# Substitutions in an antibody Fv against a DUF3077 protein

The starting design was a 224-residue antibody Fv, modelled against a helical surface of a DUF3077 domain-containing protein from Pseudomonadaceae. All the structures and binding outcomes here came from computation, and none was measured.

Target sequence: MTAPIKTAVCPIDTYDHLTQARQILHWVEAVNWAAQEAKKAGFEHRASSLVNLGQYLADDWANHFDCQAEQLANAHGLNK

Starting design: VH: QVQLLESGAVLARPGTSVKISCKASGFNFTRYWIHWVKQRPGQGLEWIGGNKLQKGITMYDPKFQGRVTITADTSTSTVFMELSSLRSEDTAVYYCARLEHLYFQYWGQGTLVTVSS VL: DIQMTQSPSSLSASVGDRVTITCKASQDVFIALSWYQQKPEKAPKSLIYYIDNLADGVPSRFSGSGSGTDYTLTISSLQPEDFATYYCLQFFSSSWTFGGGTKVEIK

Predicted structure:
Amino acid sequence: MTAPIKTAVCPIDTYDHLTQARQILHWVEAVNWAAQEAKKAGFEHRASSLVNLGQYLADDWANHFDCQAEQLANAHGLNK
Amino acid sequence: QVQLLESGAVLARPGTSVKISCKASGFNFTRYWIHWVKQRPGQGLEWIGGNKLQKGITMYDPKFQGRVTITADTSTSTVFMELSSLRSEDTAVYYCARLEHLYFQYWGQGTLVTVSS
Amino acid sequence: DIQMTQSPSSLSASVGDRVTITCKASQDVFIALSWYQQKPEKAPKSLIYYIDNLADGVPSRFSGSGSGTDYTLTISSLQPEDFATYYCLQFFSSSWTFGGGTKVEIK
Repeated sequence: MTAPIKTAVCPIDTYDHLTQARQILHWVEAVNWAAQEAKKAGFEHRASSLVNLGQYLADDWANHFDCQAEQLANAHGLNK
Repeated sequence: QVQLLESGAVLARPGTSVKISCKASGFNFTRYWIHWVKQRPGQGLEWIGGNKLQKGITMYDPKFQGRVTITADTSTSTVFMELSSLRSEDTAVYYCARLEHLYFQYWGQGTLVTVSS
Repeated sequence: DIQMTQSPSSLSASVGDRVTITCKASQDVFIALSWYQQKPEKAPKSLIYYIDNLADGVPSRFSGSGSGTDYTLTISSLQPEDFATYYCLQFFSSSWTFGGGTKVEIK
């Protein structure tokens, strides 16, 4: 059985990634909810700001996870 | 390791332009927002604008709109900020910073721009 | 535009003290608030993002809290290396604004 340290999957790192992803999805959900409430209340500028915040949040974290997935794939030869 | 290295201090006359650079190393800078922040001597921080090359999007604070231009050169991994129609209140240190998770994780060392009459 | 009113503008405290710094936004900025530390002649360093999340490498004595328009940075036990100026930043609107800063002096 081989156990090279840089190819081992750390349970703590995996747990951190999953909880981070869950938290971000909750923030995106909360932002969407708040944008809808602002729209219902007639606060158009606030609703627009919330939509933009949601877009920035999603774009930033998607890039983060894309970079992490790329590193993991390279370390394990997954996406040649 | 992630690094942002800015160009050296500049002495400029009022009414002219200055172009400062921020060279990125250790990451693919086109995938990240690179922002610029101004700090006048002894004063606080002021956001100028930012650019994300992969998205082709540039943002400017309205206070700088029309006077600032943010560009990049992918062959040298360098982001530029050009500020025109310089005034005495433009005397400041200008930082570039990489946005990550909607906060500035990595900063350049700052470029002092001095505008003298 | 959203104004960020930071208080106090300066304070002096002893090592071990609990220090509280506040930012008041002119409108609700949701989760779009972060905190930065700046030491003399150095670039700012991020401390807190999304109101209460510690940035990488930041000691656990730092914490953030708040909602709506009122936000707080707390240092639970001030250390000598915490002498610095602290800034909040809102990134909710299309024009991002920093608070005016709080200079913390250690006695």

Binder residues are marked HC for heavy chain or LC for light chain, and unmarked residues belong to the target. Numbering runs sequentially along each chain.

The heavy chain faced an acidic stretch. HC Arg31 formed salt bridges with Asp66 and Glu70, while HC Lys52 and HC Lys55 paired with Asp59. In CDR-H3, HC His101 hydrogen-bonded to Asp60, and HC Leu102 lay against Tyr56 and Leu57.

The light chain covered greasier ground. LC Phe30, LC Phe91 and LC Phe92 gathered around Leu53, LC Ile31 and LC Tyr50 met Trp27, and LC Asp28 paired with Arg46. Each mutant was built on, and compared with, the best design so far, called the reference.

## HC Arg31Ser and LC Tyr50Pro

Serine in place of HC Arg31, together with proline in place of LC Tyr50, was computed to be strongly unfavorable. The arginine had reached Asp66 and Glu70, and the tyrosine had rested on Trp27, Leu57 and Trp61, also hydrogen-bonding to Trp61. Neither replacement could plausibly do the same work. The mutant could not be placed reliably on the target, so its new contacts remained unknown.

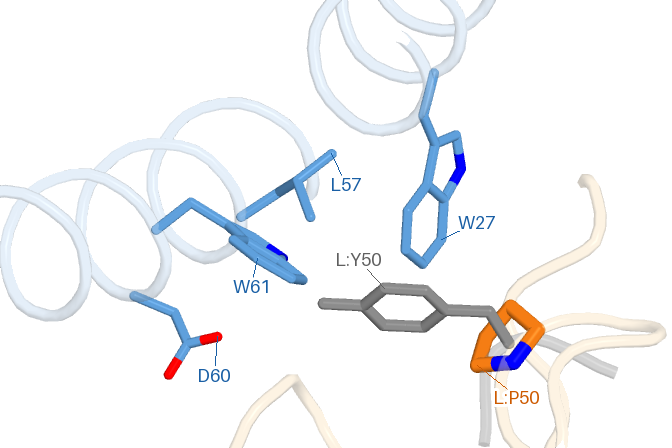
Proline (orange) in place of LC Tyr50 (gray), with the target's Trp27, Leu57, Asp60 and Trp61 in blue. Throughout, dashed lines are the polar contacts of just the one model drawn; the text follows the consensus of the predictions, so the two can differ.

## HC Leu99Asp

With aspartate in place of HC Leu99, the computed effect was favorable. The leucine in CDR-H3 had only grazed Asp60, whereas the aspartate lay against Tyr56 and hydrogen-bonded to it. HC His101 and HC Leu102 also gained backbone hydrogen bonds to Tyr56, although LC Tyr50 lost Leu57. A carboxylate is a good acceptor for a tyrosine hydroxyl, and it may have helped seat the loop. This mutant became the reference.

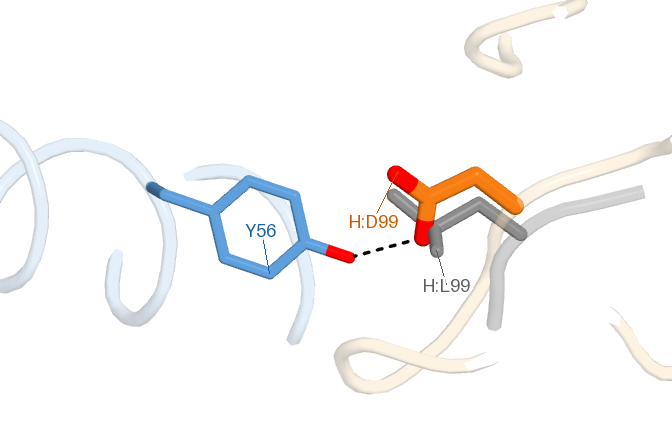
Aspartate in place of HC Leu99, shown with the target's Tyr56.

## HC Arg31Lys and HC Glu100Pro

Lysine in place of HC Arg31 and proline in place of HC Glu100 were together computed to be very unfavorable. The lysine kept a salt bridge, though with Asp66 instead of Glu70. The glutamate had only brushed the target, and the proline made no lasting contact. Next door, HC His101 lost its backbone hydrogen bonds to Tyr56 and Asp60. Proline may have distorted CDR-H3, but the lysine could have contributed too.

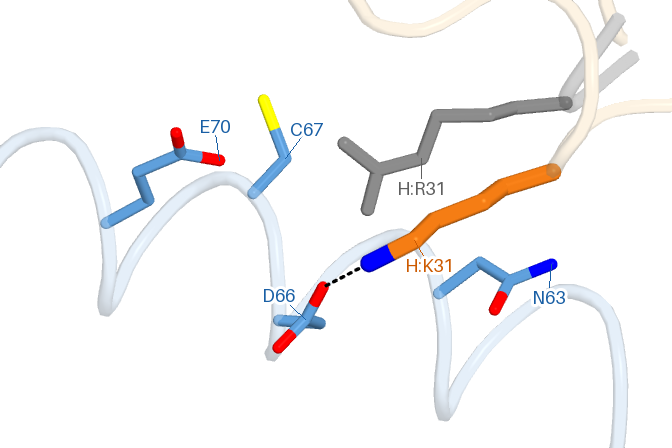
Lysine in place of HC Arg31, shown with the target's Asn63, Asp66, Cys67 and Glu70.

## HC Ile57Lys and HC Glu100Gln

The next mutant had lysine in place of HC Ile57 and glutamine in place of HC Glu100, and was computed to be favorable. The contacts explained little. The lysine in CDR-H2 just reached Gln55, where isoleucine had made no stable contact, and glutamine skimmed Tyr56, Asp60 and His64 as glutamate had. Both substitutions made the binder more positive, which may have suited the region around Asp59 and Asp60 without proline's backbone constraint. Both were carried into the new reference.

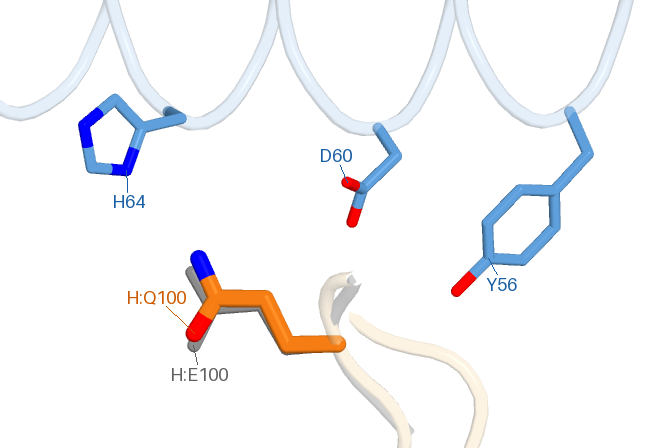
Glutamine in place of HC Glu100, shown with the target's Tyr56, Asp60 and His64.

## HC Leu102Val and LC Phe91Asn

Valine in place of HC Leu102, paired with asparagine in place of LC Phe91, was computed to be unfavorable by a wide margin. Both original side chains had pressed on Leu53. The shorter valine touched only Tyr56 and lacked the backbone hydrogen bond to it, while the polar asparagine fell out of contact. Uncovering Leu53 from both chains at once was a likely cause.

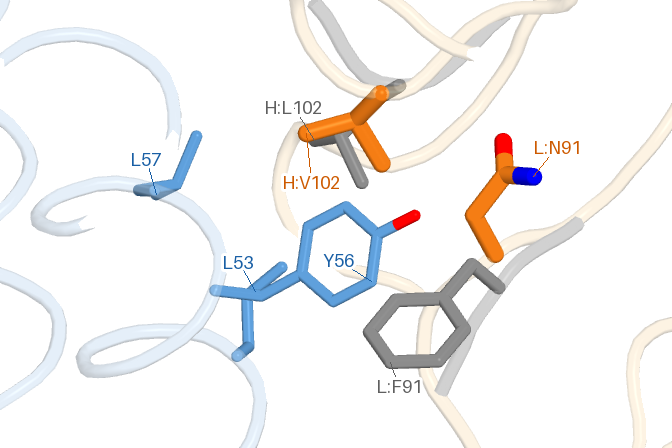
Valine in place of HC Leu102 and asparagine in place of LC Phe91, shown with the target's Leu53, Tyr56 and Leu57.

## HC Leu102His and LC Ser93Gly

The computed outcome for histidine in place of HC Leu102 and glycine in place of LC Ser93 was unfavorable. Histidine gave up the leucine's hold on Leu53 and Tyr56 for glancing contacts with Asp60 and Trp61. Glycine lost the serine's contact with Ser49, and LC Phe30 slipped off Leu53. A polar ring seemed a poor match for this hydrophobic site, though this mutant could not separate the two effects.

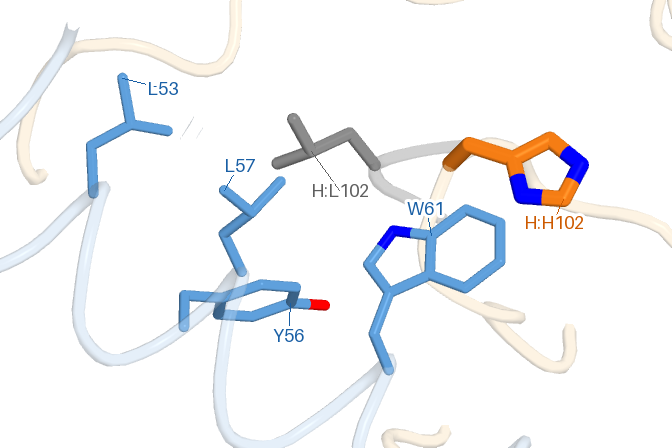
Histidine in place of HC Leu102, shown with the target's Leu53, Tyr56, Leu57 and Trp61.

## LC Ile31Ala

Alanine in place of LC Ile31 was, by itself, computed to be strongly unfavorable. The isoleucine in CDR-L1 had spanned Trp27 and Leu57, but alanine scarcely reached Trp27. Its neighbor LC Phe30 shifted from Val31 and Leu53 to Leu50, and LC Asp28 lost its backbone hydrogen bond to Arg46. The larger side chain apparently both covered hydrophobic surface and held the loop in position.

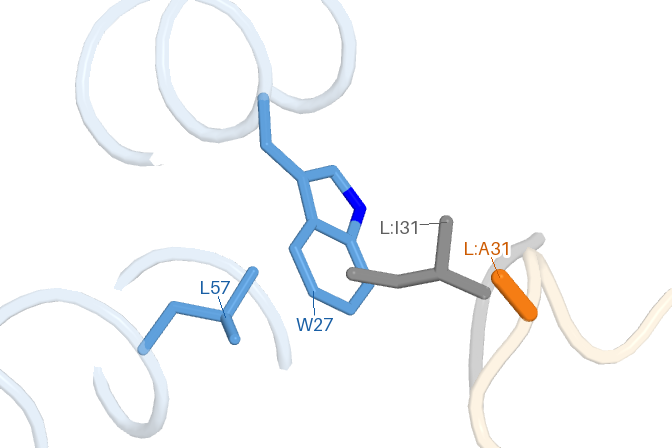
Alanine in place of LC Ile31, shown with the target's Trp27 and Leu57.

## HC Asp99Leu

Restoring leucine in place of HC Asp99 was computed to be unfavorable. The hydrogen bond and packing with Tyr56 disappeared, and the leucine found no lasting partner. This reversal supported the value of aspartate here, now in a background containing HC Lys57 and HC Gln100.

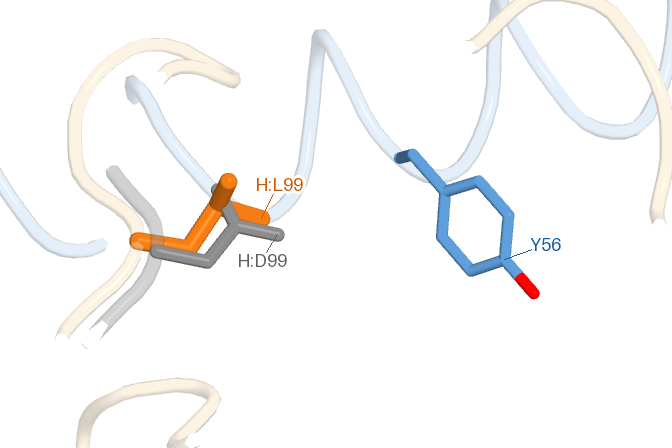
Leucine in place of HC Asp99, shown with the target's Tyr56.

## HC Leu102Val and LC Trp96Val

Valine in place of both HC Leu102 and LC Trp96 gave a mutant computed to be unfavorable. HC Val102 kept its packing and backbone hydrogen bond with Tyr56 this time, but again fell short of Leu53. Neither residue at LC position 96 consistently touched the target. The missing Leu53 contact was the visible explanation, though an indirect effect of removing the tryptophan remained possible.

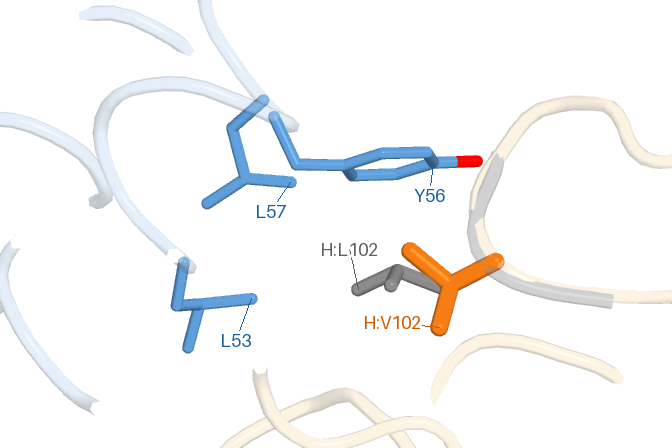
Valine in place of HC Leu102, shown with the target's Leu53, Tyr56 and Leu57.

## HC Leu102Phe

For phenylalanine in place of HC Leu102, the computed effect was highly unfavorable. The ring kept Leu53 and Tyr56 and added Leu57, but the backbone hydrogen bond to Tyr56 was gone. LC Phe30 also lost Leu53, and LC Ile31 lost Leu57, so the extra bulk may have crowded out the light chain. Taken with the valine and histidine mutants, this suggested a site that needed leucine's shape as well as its hydrophobicity.

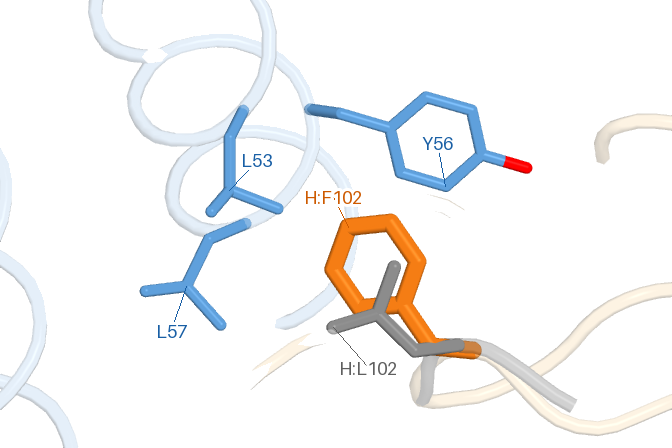
Phenylalanine in place of HC Leu102, shown with the target's Leu53, Tyr56 and Leu57.

## HC Lys52Tyr and HC Asp99Phe

Tyrosine in place of HC Lys52, combined with phenylalanine in place of HC Asp99, was computed to be deeply unfavorable. The salt bridge to Asp59 gave way to faint contacts with Asp59 and Asn63. Phenylalanine could not supply the aspartate's hydrogen bond to Tyr56 and made no stable contact of its own. HC Leu102 also lost Leu53 and its backbone bond to Tyr56. Either lost polar pairing could have mattered.

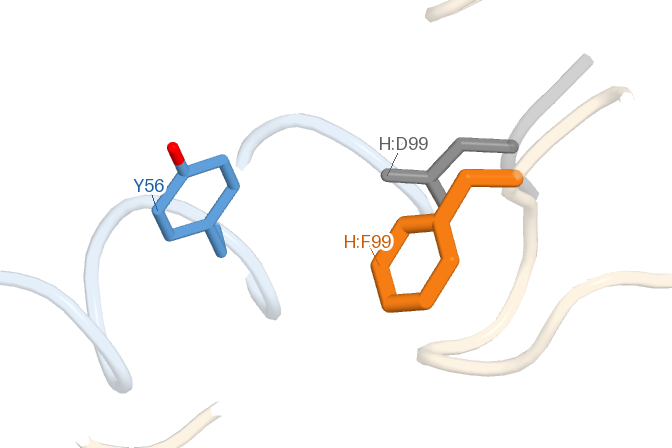
Phenylalanine in place of HC Asp99, shown with the target's Tyr56.

## HC Lys55Arg and HC His101Met

A mutant with arginine in place of HC Lys55 and methionine in place of HC His101 was computed to be strongly unfavorable. Arginine preserved the lysine's packing and salt bridge with Asp59. Methionine retained Trp61 and the backbone hydrogen bond to Asp60, but lost the side-chain bond to Asp60, the backbone bond to Tyr56 and the packing on His64. That made methionine the likelier cause, although it was not tested alone.

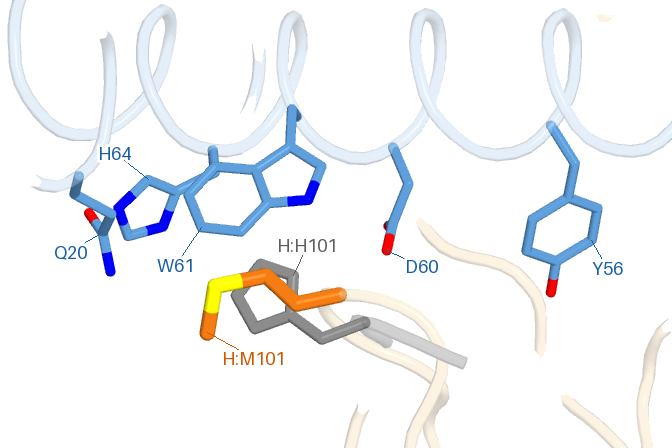
Methionine in place of HC His101, shown with the target's Gln20, Tyr56, Asp60, Trp61 and His64.

## LC Ser93Lys

Lysine in place of LC Ser93 was computed to be unfavorable. It lay against Ser49 just as the serine had, but LC Phe92 lost Leu50, and LC Gln27 lost a hydrogen bond to Arg46. A long, positive side chain may have been awkward this near Arg46.

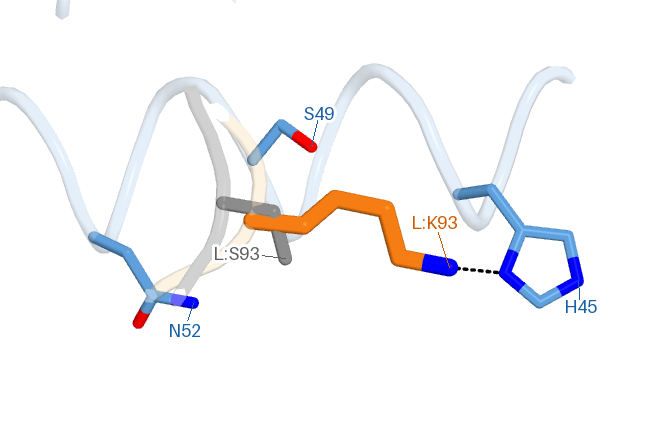
Lysine in place of LC Ser93, shown with the target's His45, Ser49 and Asn52.

## LC Ser95Pro and LC Trp96Gly

Proline in place of LC Ser95 and glycine in place of LC Trp96 were jointly computed to be favorable. Neither position held a steady contact with the target before or after, so the contacts offered no explanation. Proline restricts a backbone and glycine frees it, and together they may have reshaped CDR-L3. The mutant became the reference, with both substitutions kept.

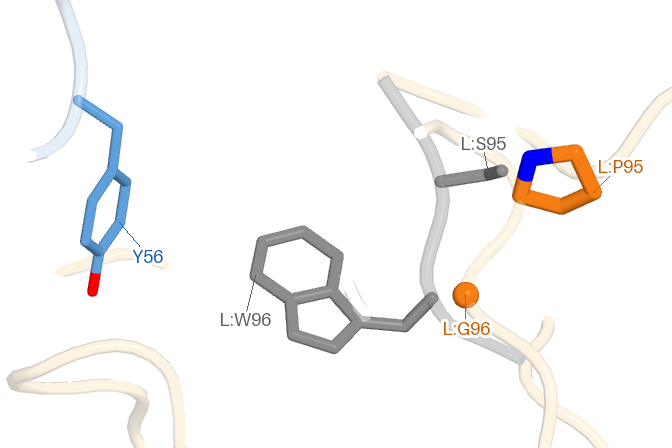
Proline in place of LC Ser95 and glycine in place of LC Trp96, shown with the target's Tyr56.

## LC Ser93Gly

On its own, glycine in place of LC Ser93 was computed to be about neutral, and the reference stayed. Serine only grazed Ser49 in this background, and glycine did likewise. That pointed toward HC His102 as the problem in the earlier pairing, though CDR-L3 had changed in the meantime.

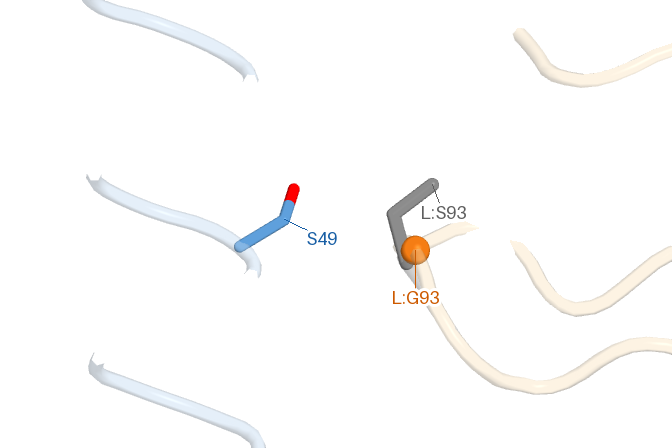
Glycine in place of LC Ser93, shown with the target's Ser49.

## The final design

The best design overall carried HC Lys57, HC Asp99, HC Gln100, LC Pro95 and LC Gly96. It was computed to be far more favorable than the start, with moderate confidence in its predicted interface.

Final design: VH: QVQLLESGAVLARPGTSVKISCKASGFNFTRYWIHWVKQRPGQGLEWIGGNKLQKGKTMYDPKFQGRVTITADTSTSTVFMELSSLRSEDTAVYYCARDQHLYFQYWGQGTLVTVSS VL: DIQMTQSPSSLSASVGDRVTITCKASQDVFIALSWYQQKPEKAPKSLIYYIDNLADGVPSRFSGSGSGTDYTLTISSLQPEDFATYYCLQFFSSPGTFGGGTKVEIK

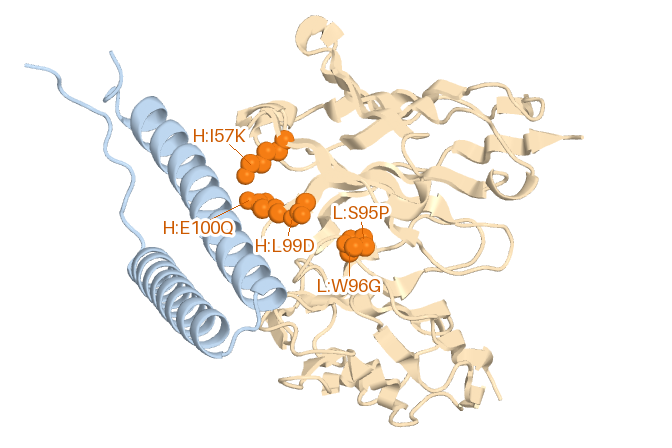
The whole final complex, with the target in pale blue, the binder in pale orange and side chains that differ from the start as orange spheres.

## What this target wants from a binder

The predictions favored well-fitted hydrophobic side chains over Trp27, Leu53 and Leu57. The clearest cases were leucine at HC 102 and isoleucine at LC 31. Around them, LC Phe30 and LC Phe92 covered Leu53, and LC Tyr50 met Trp27 and Trp61.

Beside that patch, the predictions favored polar partners, above all aspartate at HC 99 for Tyr56. The best design also kept HC His101 at Asp60, HC Lys52 and HC Lys55 at Asp59, HC Arg31 at Glu70 and LC Asp28 at Arg46, though none of these was tested singly. HC Lys57 with HC Gln100, and LC Pro95 with LC Gly96, were favored as pairs despite little direct contact.

The predictions argued against shrinking LC Ile31, making HC Leu102 larger, smaller or polar, putting a hydrophobic residue at HC 99, and placing lysine at LC 93. Proline at HC 100 or LC 50 also warranted caution, as each appeared only in a double mutant computed to be strongly unfavorable.